The target is the plasmid stabilization system protein from Gemmata.

Target sequence: MRCTVVWRETALQQLAEIWMGATDRETVNRAVDNVDAELLDDPDQKGEDYFGDRYILNSVIWALYHVVPGDLMVHVLQVGRIGIDRPHERAP

Starting binder sequence: QLKNLKKYVFKVEFTPPDSNGRGFRLLRAVIQLMFEEYAENADEPFSEKDMEEFVKEVKDVFEEFLKLNGLPPDDVTFKVKLVVQ

In silico complex, binder last:
């Protein structure tokens, strides 16, 4: 089932930091495009469980996301560099 | 001359006024991050010449971003405004 992928502001700010600091910005752009593409279809059947959310890895980044059942929505909550960054605690 | 540059927000608008897509939202975030880092390191008071130098750096990042996304620089421009928060 095709979903709408929406990036929350926190995830965009994290991505901006990654992009600015990256040695290979083309690889970052490609990884992010691949994440968007993967989350468009059946996002609840992809990635791994993470305390009620899900995460996937692609190339140099990981993405933490939440699937909103019944709305066909995916919210990208956080992104980070694989092996460097860890997910932040969710705000209440 | 401006003082305490950290109290300002650098607002960016693109022409065409398009895209609510992740790509342009990301570019806005990148430019804002550049301004925040610049403001932390800028000598005070902050002059118009300093702002011109910053805008040149933003143009370089903007052009790289468009190239990486396959967008010709001629078709997309940006305007910036410095707004007190």
């Amino acid at each position: 089932m095709r979903c709408t992928v929406v990036w929350r502001e926190t995830a965009l700010q994290q991505l901006a930091e990654i992009w600015m600091g990256a040695t290979d910005r083309e690889t970052v752009n490609r990884a992010v495009d691949n994440v968007d593409a993967e989350l468009l279809d059946d996002p609840d059947q992809k990635g791994e469980d993470y305390f009620g959310d899900r995460y996937i890895l692609n190339s140099v980044i990981w993405a933490l996301y939440h699937v909103v059942p019944g709305d066909l929505m995916v919210h990208v909550l956080q992104v980070g560099r694989i092996g460097i960054d860890r997910p932040h605690e969710r705000a209440p | 001359q401006l003082k305490n540059l950290k109290k300002y927000v650098f607002k960016v608008e693109f022409t065409p006024p398009d895209s609510n897509g992740r790509g342009f939202r990301l570019l806005r975030a990148v430019i804002q991050l550049m301004f925040e880092e610049y403001a932390e390191n800028a000598d005070e008071p902050f002059s118009e010449k300093d702002m011109e130098e910053f805008v040149k750096e933003v143009k370089d990042v903007f052009e790289e971003f468009l190239k990486l996304n396959g967008l010709p620089p001629d078709d997309v421009t940006f305007k910036v405004k410095l707004v007190v928060q």

All structures and outcomes described here are computed predictions, and none has been tested by experiment.

Round 1 made the mutation R25W in the binder's second helix. The arginine had hydrogen-bonded to the backbone of target W7, formed a salt bridge with E9 and rested against L12. After R25W, the binder showed a large loss in predicted affinity relative to the starting design. The variant could not be placed reliably on the target, perhaps because a broad, rigid indole did not fit where a flexible side chain had lain. The starting design remained the working design.

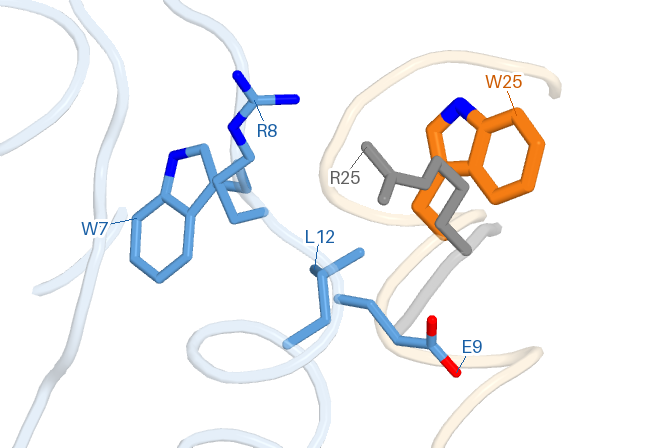
R25W beside target W7, R8, E9 and L12, with the old side chain in gray, the new one in orange and target residues in blue. These views use one predicted model apiece and draw its polar contacts as dashes; the text goes by what most predictions agree on, which may be fewer bonds.

Round 2 introduced F10I in the first strand, where the phenylalanine had no lasting contact with the target. Under F10I, predicted affinity went up. The isoleucine made no lasting contact either, so the interface did not explain the gain, though a β-branched residue may have suited the strand. F10I was carried forward.

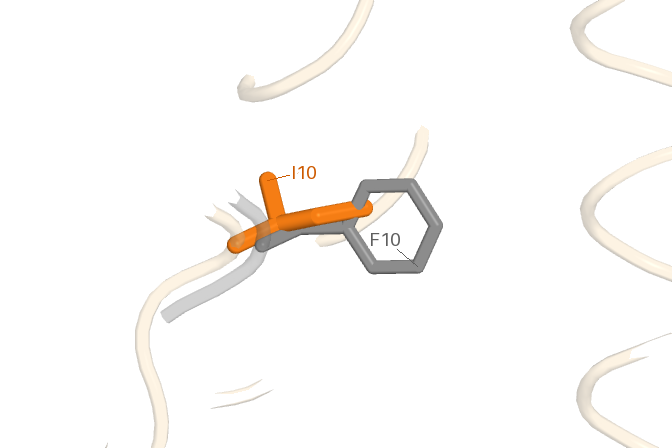
F10I, with no target residue near enough to be drawn.

Round 3 tested N69F in the third helix, replacing an asparagine that only grazed target N29. The predictions suggested that N69F rendered the binder far less potent than the working design. The phenylalanine lay against N29, and binder L68 picked up a contact with target W19. These added contacts did not account for the loss, and the mutation was dropped.

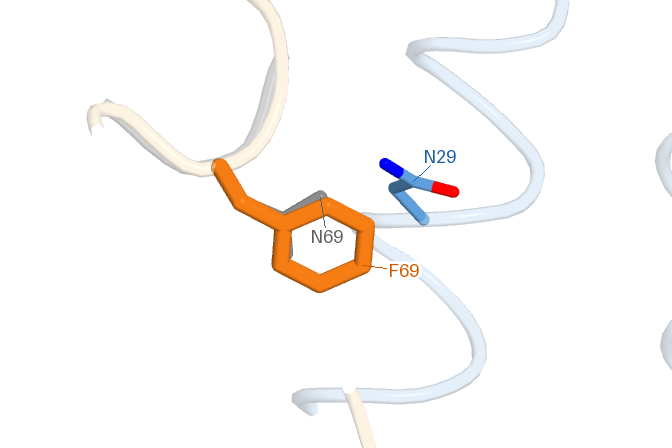
N69F with target N29.

Round 4 changed the preceding residue with L68Y. The leucine had leaned on target R25 and E26. This variant was predicted to bind much less strongly than the working design. The tyrosine hydrogen-bonded to the backbone of E26 and touched E26 and N29, but no longer met the target's R25. The ring may have been too large to sit where leucine had, a cost that the new hydrogen bond did not repay. L68 stayed.

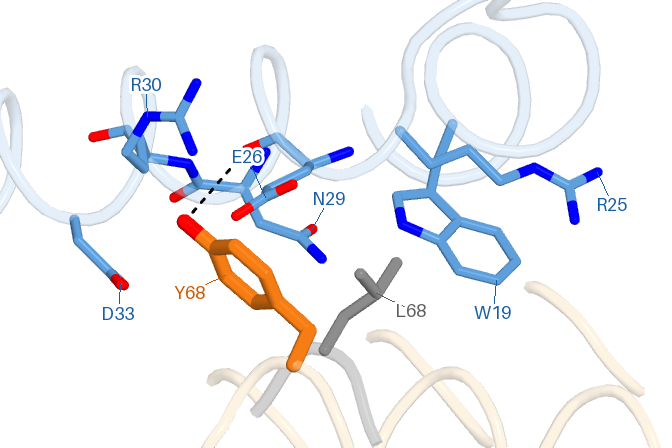
L68Y among target W19, R25, E26, N29, R30 and D33.

In round 5, the L26W variant was built from the working design, whose leucine in the second helix touched target L15 and A16. The variant was the stronger binder in the model. Tryptophan kept those contacts, reached W19, V28, N29 and V32, and hydrogen-bonded to the backbone of L15. Binder E64 also came to rest against target W19. The indole probably filled a largely hydrophobic hollow that leucine had only partly occupied, while its ring NH offered a donor to the backbone. L26W joined the working design.

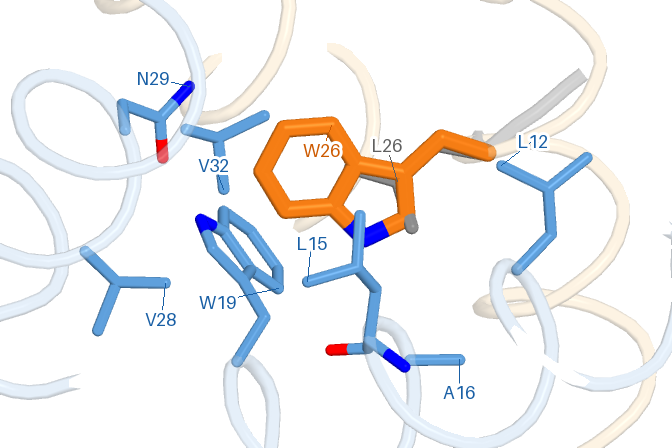
L26W with target L12, L15, A16, W19, V28, N29 and V32.

Round 6 made V61G in the third helix, at a valine that packed against target W19. With V61G, the modelled association deteriorated sharply, and no dependable binding arrangement emerged. Glycine removed a nonpolar surface from beside the target's tryptophan and also tends to loosen helices, so either effect could have been responsible. The valine was retained.

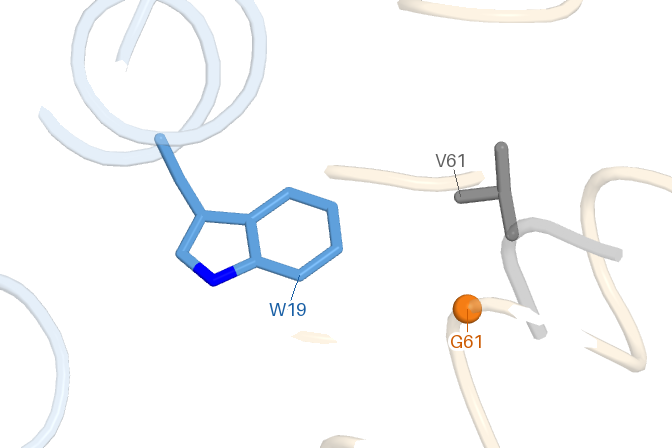
V61G next to target W19.

Round 7 combined R25Q, A29F and L68M. Binder R25 had engaged target W7, E9 and L12, A29 had brushed L12, Q13 and A16, and L68 now lay against target R25, E26 and N29. After these mutations, the binder showed a large drop in predicted affinity. Q25 kept only L12, M68 kept only the target's R25, and F29 pressed on E9, L12 and Q13. Meanwhile, binder W26 lost touch with V28, N29 and V32. The phenylalanine may have propped the helix away from the target, but the mutations' effects could not be separated. None was kept.

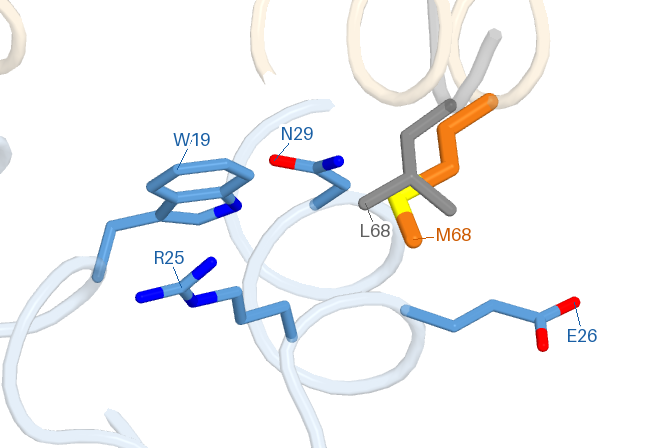
L68M with target W19, R25, E26 and N29.

Round 8 brought together R25G, E64A and F65M. Binder R25 had its contacts with W7, E9 and L12, while E64 and F65 both touched target W19, and E64 also formed a salt bridge with the target's R25. Under these mutations, predicted affinity fell steeply, and the binder's position on the target became uncertain. Salt bridges and aromatic packing had been removed at once, so no single mutation could be blamed. The working design was unchanged.

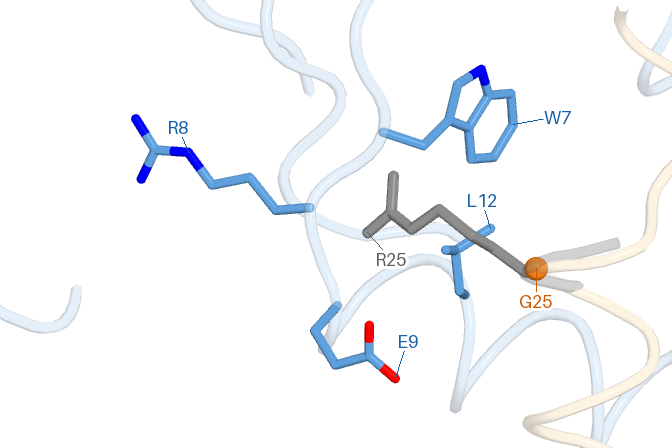
R25G, with the variant laid onto the earlier design's pose, near target W7, R8, E9 and L12.

Round 9 returned to binder N69, still in only glancing contact with target N29, with N69Y. The mutation appeared to leave the binder about as potent as the working design in the model. Tyrosine likewise hardly touched N29. Since phenylalanine had been so costly here, ring size alone could not explain the earlier loss, and the contacts left the difference unresolved. N69 was kept.

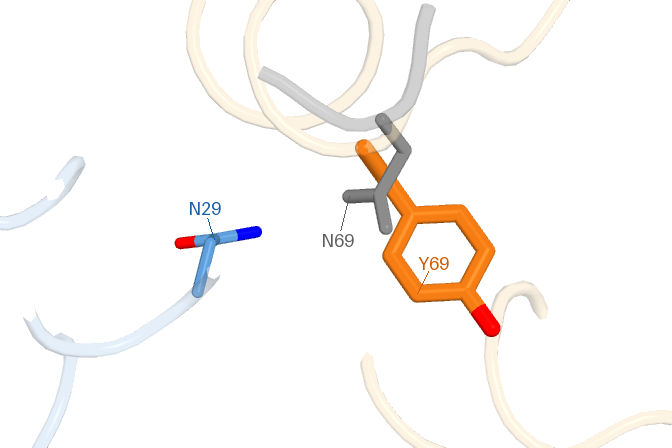
N69Y with target N29.

Round 10 tested R25G alone, at the binder arginine that reached the W7 backbone, E9 and L12. The variant was predicted to bind about as strongly as the working design. Glycine lost the hydrogen bond and the salt bridge and only skimmed L12, so these well-formed contacts apparently added little net benefit. That suggested tryptophan had hurt in round 1 through its bulk, and that the loss in round 8 involved E64A, F65M or the combination. With no gain, R25G was not adopted.

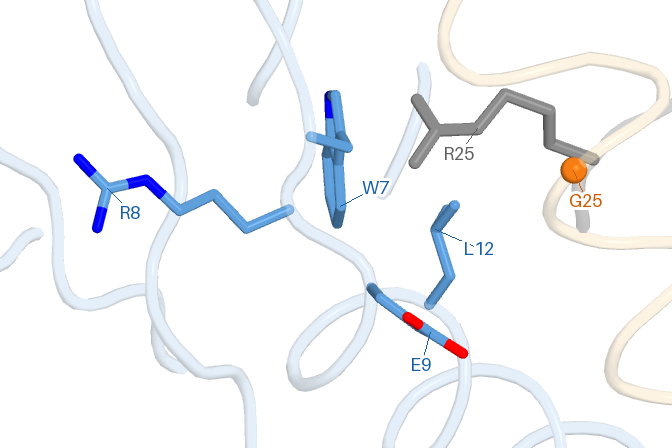
R25G near target W7, R8, E9 and L12.

In round 11, the W26F variant was built from the working design. The tryptophan had hydrogen-bonded to the backbone of target L15 and touched L15, A16, W19, V28, N29 and V32. The variant was by far the weaker binder in the prediction. Phenylalanine kept L15, A16 and W19 but lost the rest, including the hydrogen bond, and binder E64 no longer packed against W19. An aromatic ring was evidently not enough, and the site probably rewarded the indole's reach and its NH. W26 stayed.

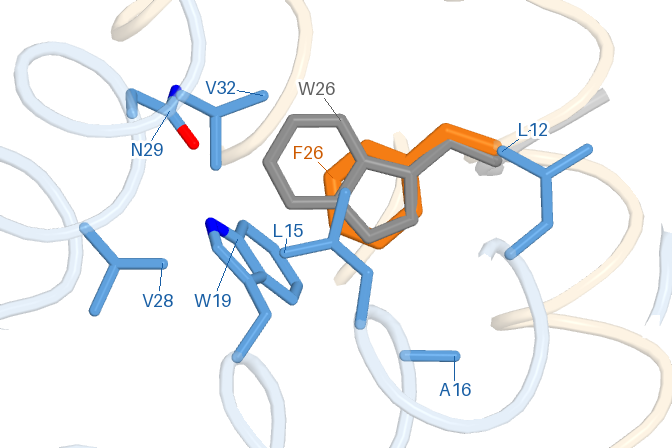
W26F with target L12, L15, A16, W19, V28, N29 and V32.

Round 12 combined R25M, V61A and E64D. Binder R25 had contacted W7, E9 and L12, V61 and E64 had flanked target W19, and E64 had paired with the target's R25. With these mutations, the computed association worsened greatly. M25 touched only L12, A61 scarcely reached W19, and D64 made no persistent contact despite keeping the negative charge. As the binder's arginine had been dispensable, the shortened side chains at 61 and 64 were the likelier cause, although neither mutation was tested alone. The set was discarded.

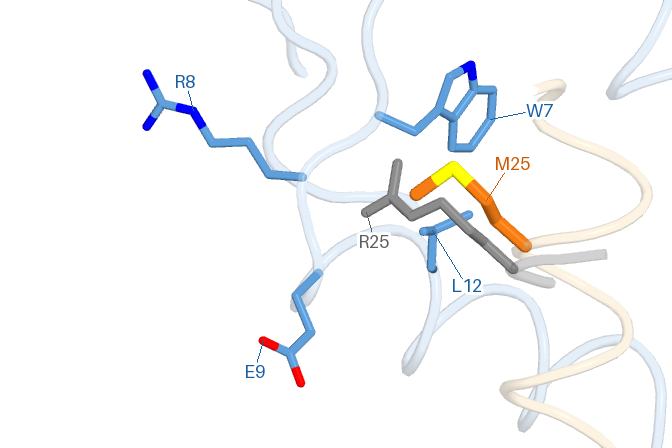
R25M beside target W7, R8, E9 and L12.

Round 13 made L68I, at the leucine lying against target R25, E26 and N29. After L68I, the binder showed near parity in predicted affinity with the working design. Isoleucine touched the same residues, suggesting that an aliphatic side chain of this size served whichever way it branched. The working design kept leucine.

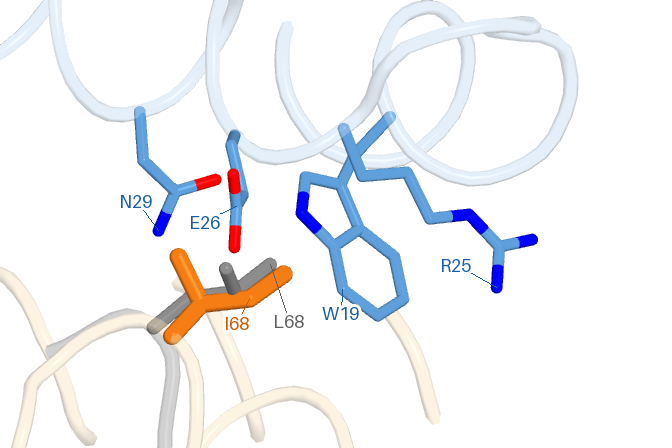
L68I among target W19, R25, E26 and N29.

Round 14 introduced V30I, E37L and D75E. V30, in the second helix, had packed against target A16, W19 and M20, whereas E37 in the same helix and D75 in a loop had no stable contact with the target. Under these mutations, predicted affinity rose. I30 met the same residues as valine, and L37 and E75 remained out of contact. The extra carbon at 30 may have fitted this hydrophobic patch more snugly, but the other mutations could have helped through the binder's own fold. All three were carried forward.

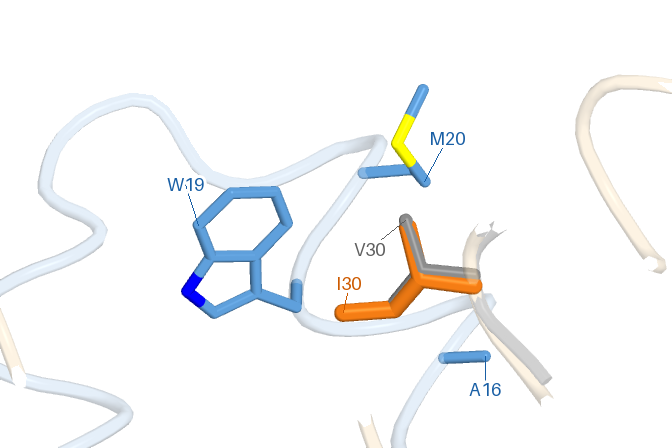
V30I against target A16, W19 and M20.

Round 15 tested L33P, E64R and F65Y. Binder L33 had rested on target A16, E17 and M20, E64 and F65 on W19, and E64 had bridged to the target's R25. The predictions indicated that these mutations made the binder much less potent, and they yielded no trustworthy complex. Proline could have disrupted the second helix, arginine could have repelled the target's R25, and tyrosine added a hydroxyl near W19. Their contributions were not distinguished, and none was retained.

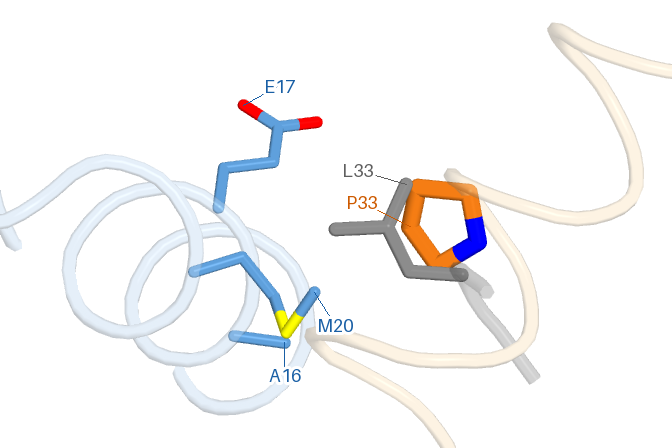
L33P, with the variant laid onto the earlier design's pose, near target A16, E17 and M20.

Round 16 combined R22H, E64V and F65I. Binder R22 had lain against target W7 and V32 and formed salt bridges with D33 and D36, while E64 and F65 held the same contacts as before. This variant was expected to bind far less strongly than the working design, and again its placement was unreliable. Histidine, shorter and mostly uncharged, was probably a poor partner for the aspartates, but the simultaneous changes around W19 could also have explained the loss. The working design stood.

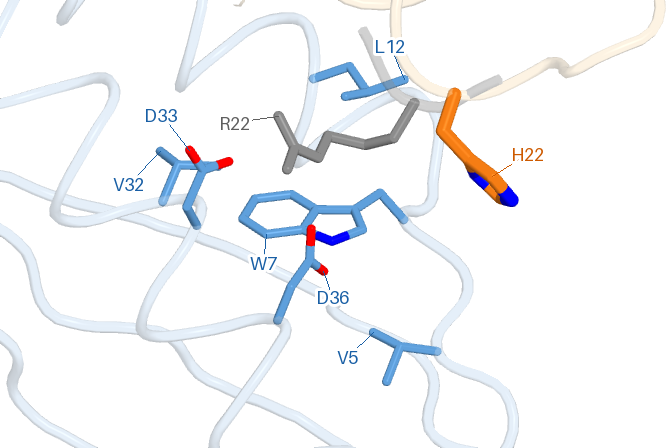
R22H, with the variant laid onto the earlier design's pose, near target V5, W7, L12, V32, D33 and D36.

In round 17, a variant carrying Q32E, D50L and V84P was built from the working design. These positions, in the second helix, third helix and second strand respectively, had no sustained contact with the target. The variant was neither clearly stronger nor clearly weaker in the model. E32 placed a negative charge near target E9, while L50 and P84 stayed clear of the interface. Any repulsion was presumably small or offset by the other mutations. The set was not adopted.

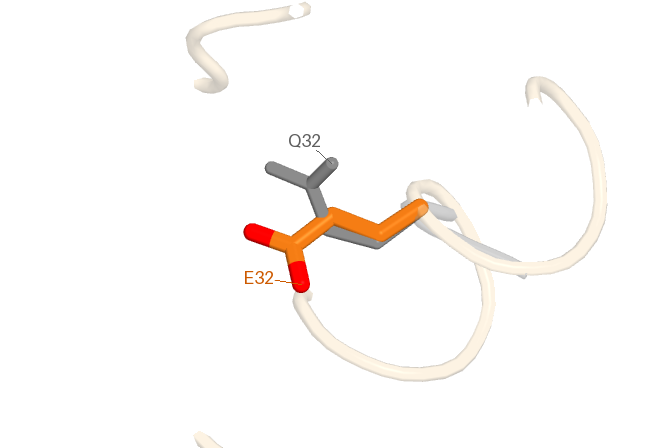
Q32E, with no target residue close enough to be drawn.

Round 18 made L68N, where leucine at this stage touched target R25 and E26. With L68N, the predicted association weakened. Asparagine kept E26 and gained a backbone hydrogen bond with N29, but lost the target's R25. As with tyrosine, a new hydrogen bond did not seem to make up for lost aliphatic packing. L68 remained.

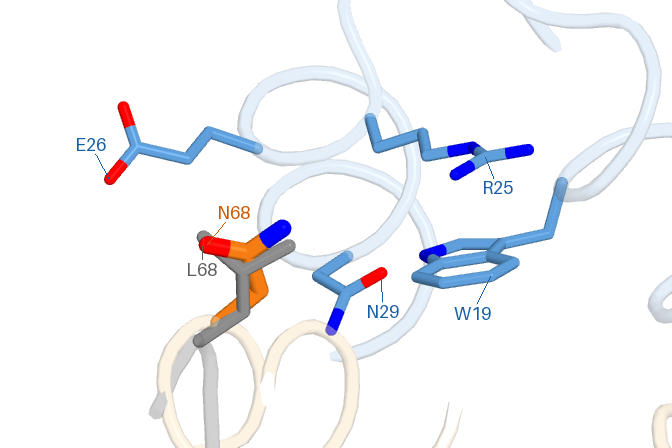
L68N with target W19, R25, E26 and N29.

Round 19 tested L33I, at the binder leucine covering target A16, E17 and M20. After L33I, the binder showed a loss in computed affinity. Isoleucine kept A16 and E17 but missed M20. Binder W26 regained a contact with A16 that had lapsed, while R22 lost V32 and A29 lost L12. Branching closer to the backbone probably shortened the side chain's reach and shifted the helix slightly. L33 was kept.

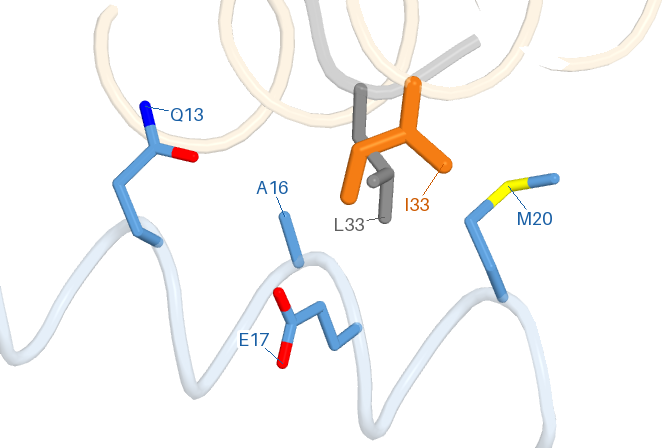
L33I with target Q13, A16, E17 and M20.

The best design overall was the one from round 14, carrying F10I, L26W, V30I, E37L and D75E. It was predicted to bind far better than the starting design, with a confidently modelled interface.

Final binder sequence: QLKNLKKYVIKVEFTPPDSNGRGFRWLRAIIQLMFELYAENADEPFSEKDMEEFVKEVKDVFEEFLKLNGLPPDEVTFKVKLVVQ

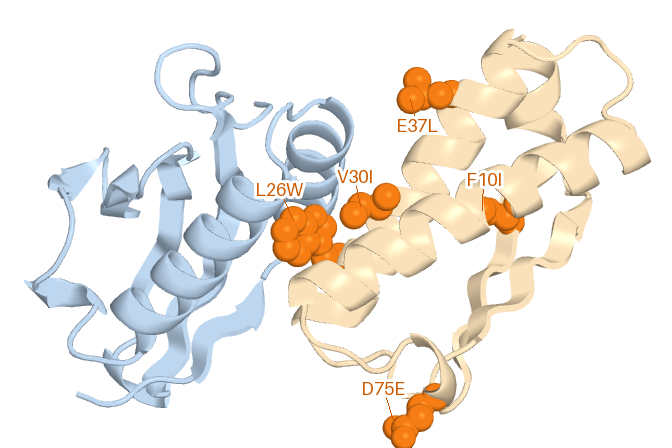
The final complex, with the target in pale blue, the binder in pale orange and side chains that differ from the start as orange spheres.

For this target, the predictions favored close nonpolar packing around its L15, A16, W19 and M20, supplied by the binder's second and third helices. The clearest preference was for tryptophan at binder position 26, reaching V28, N29 and V32 and hydrogen-bonding to the L15 backbone. Position 33 favored leucine, which joined M34 on target M20, and isoleucine suited position 30, though it was never tested alone. Target W19 was best covered by keeping V61, E64 and F65, and position 68 took leucine or isoleucine against target R25 and E26.

The favored design also paired binder R22 with target D33 and D36, and binder E64 with target R25, although neither pairing was tested in isolation. Binder R25, despite its salt bridge, could give way to glycine at little predicted cost. The predictions argued against tryptophan at 25, phenylalanine at 26 or 69, isoleucine at 33, glycine at 61, and tyrosine or asparagine at 68, where new hydrogen bonds were a poor trade for well-fitted packing.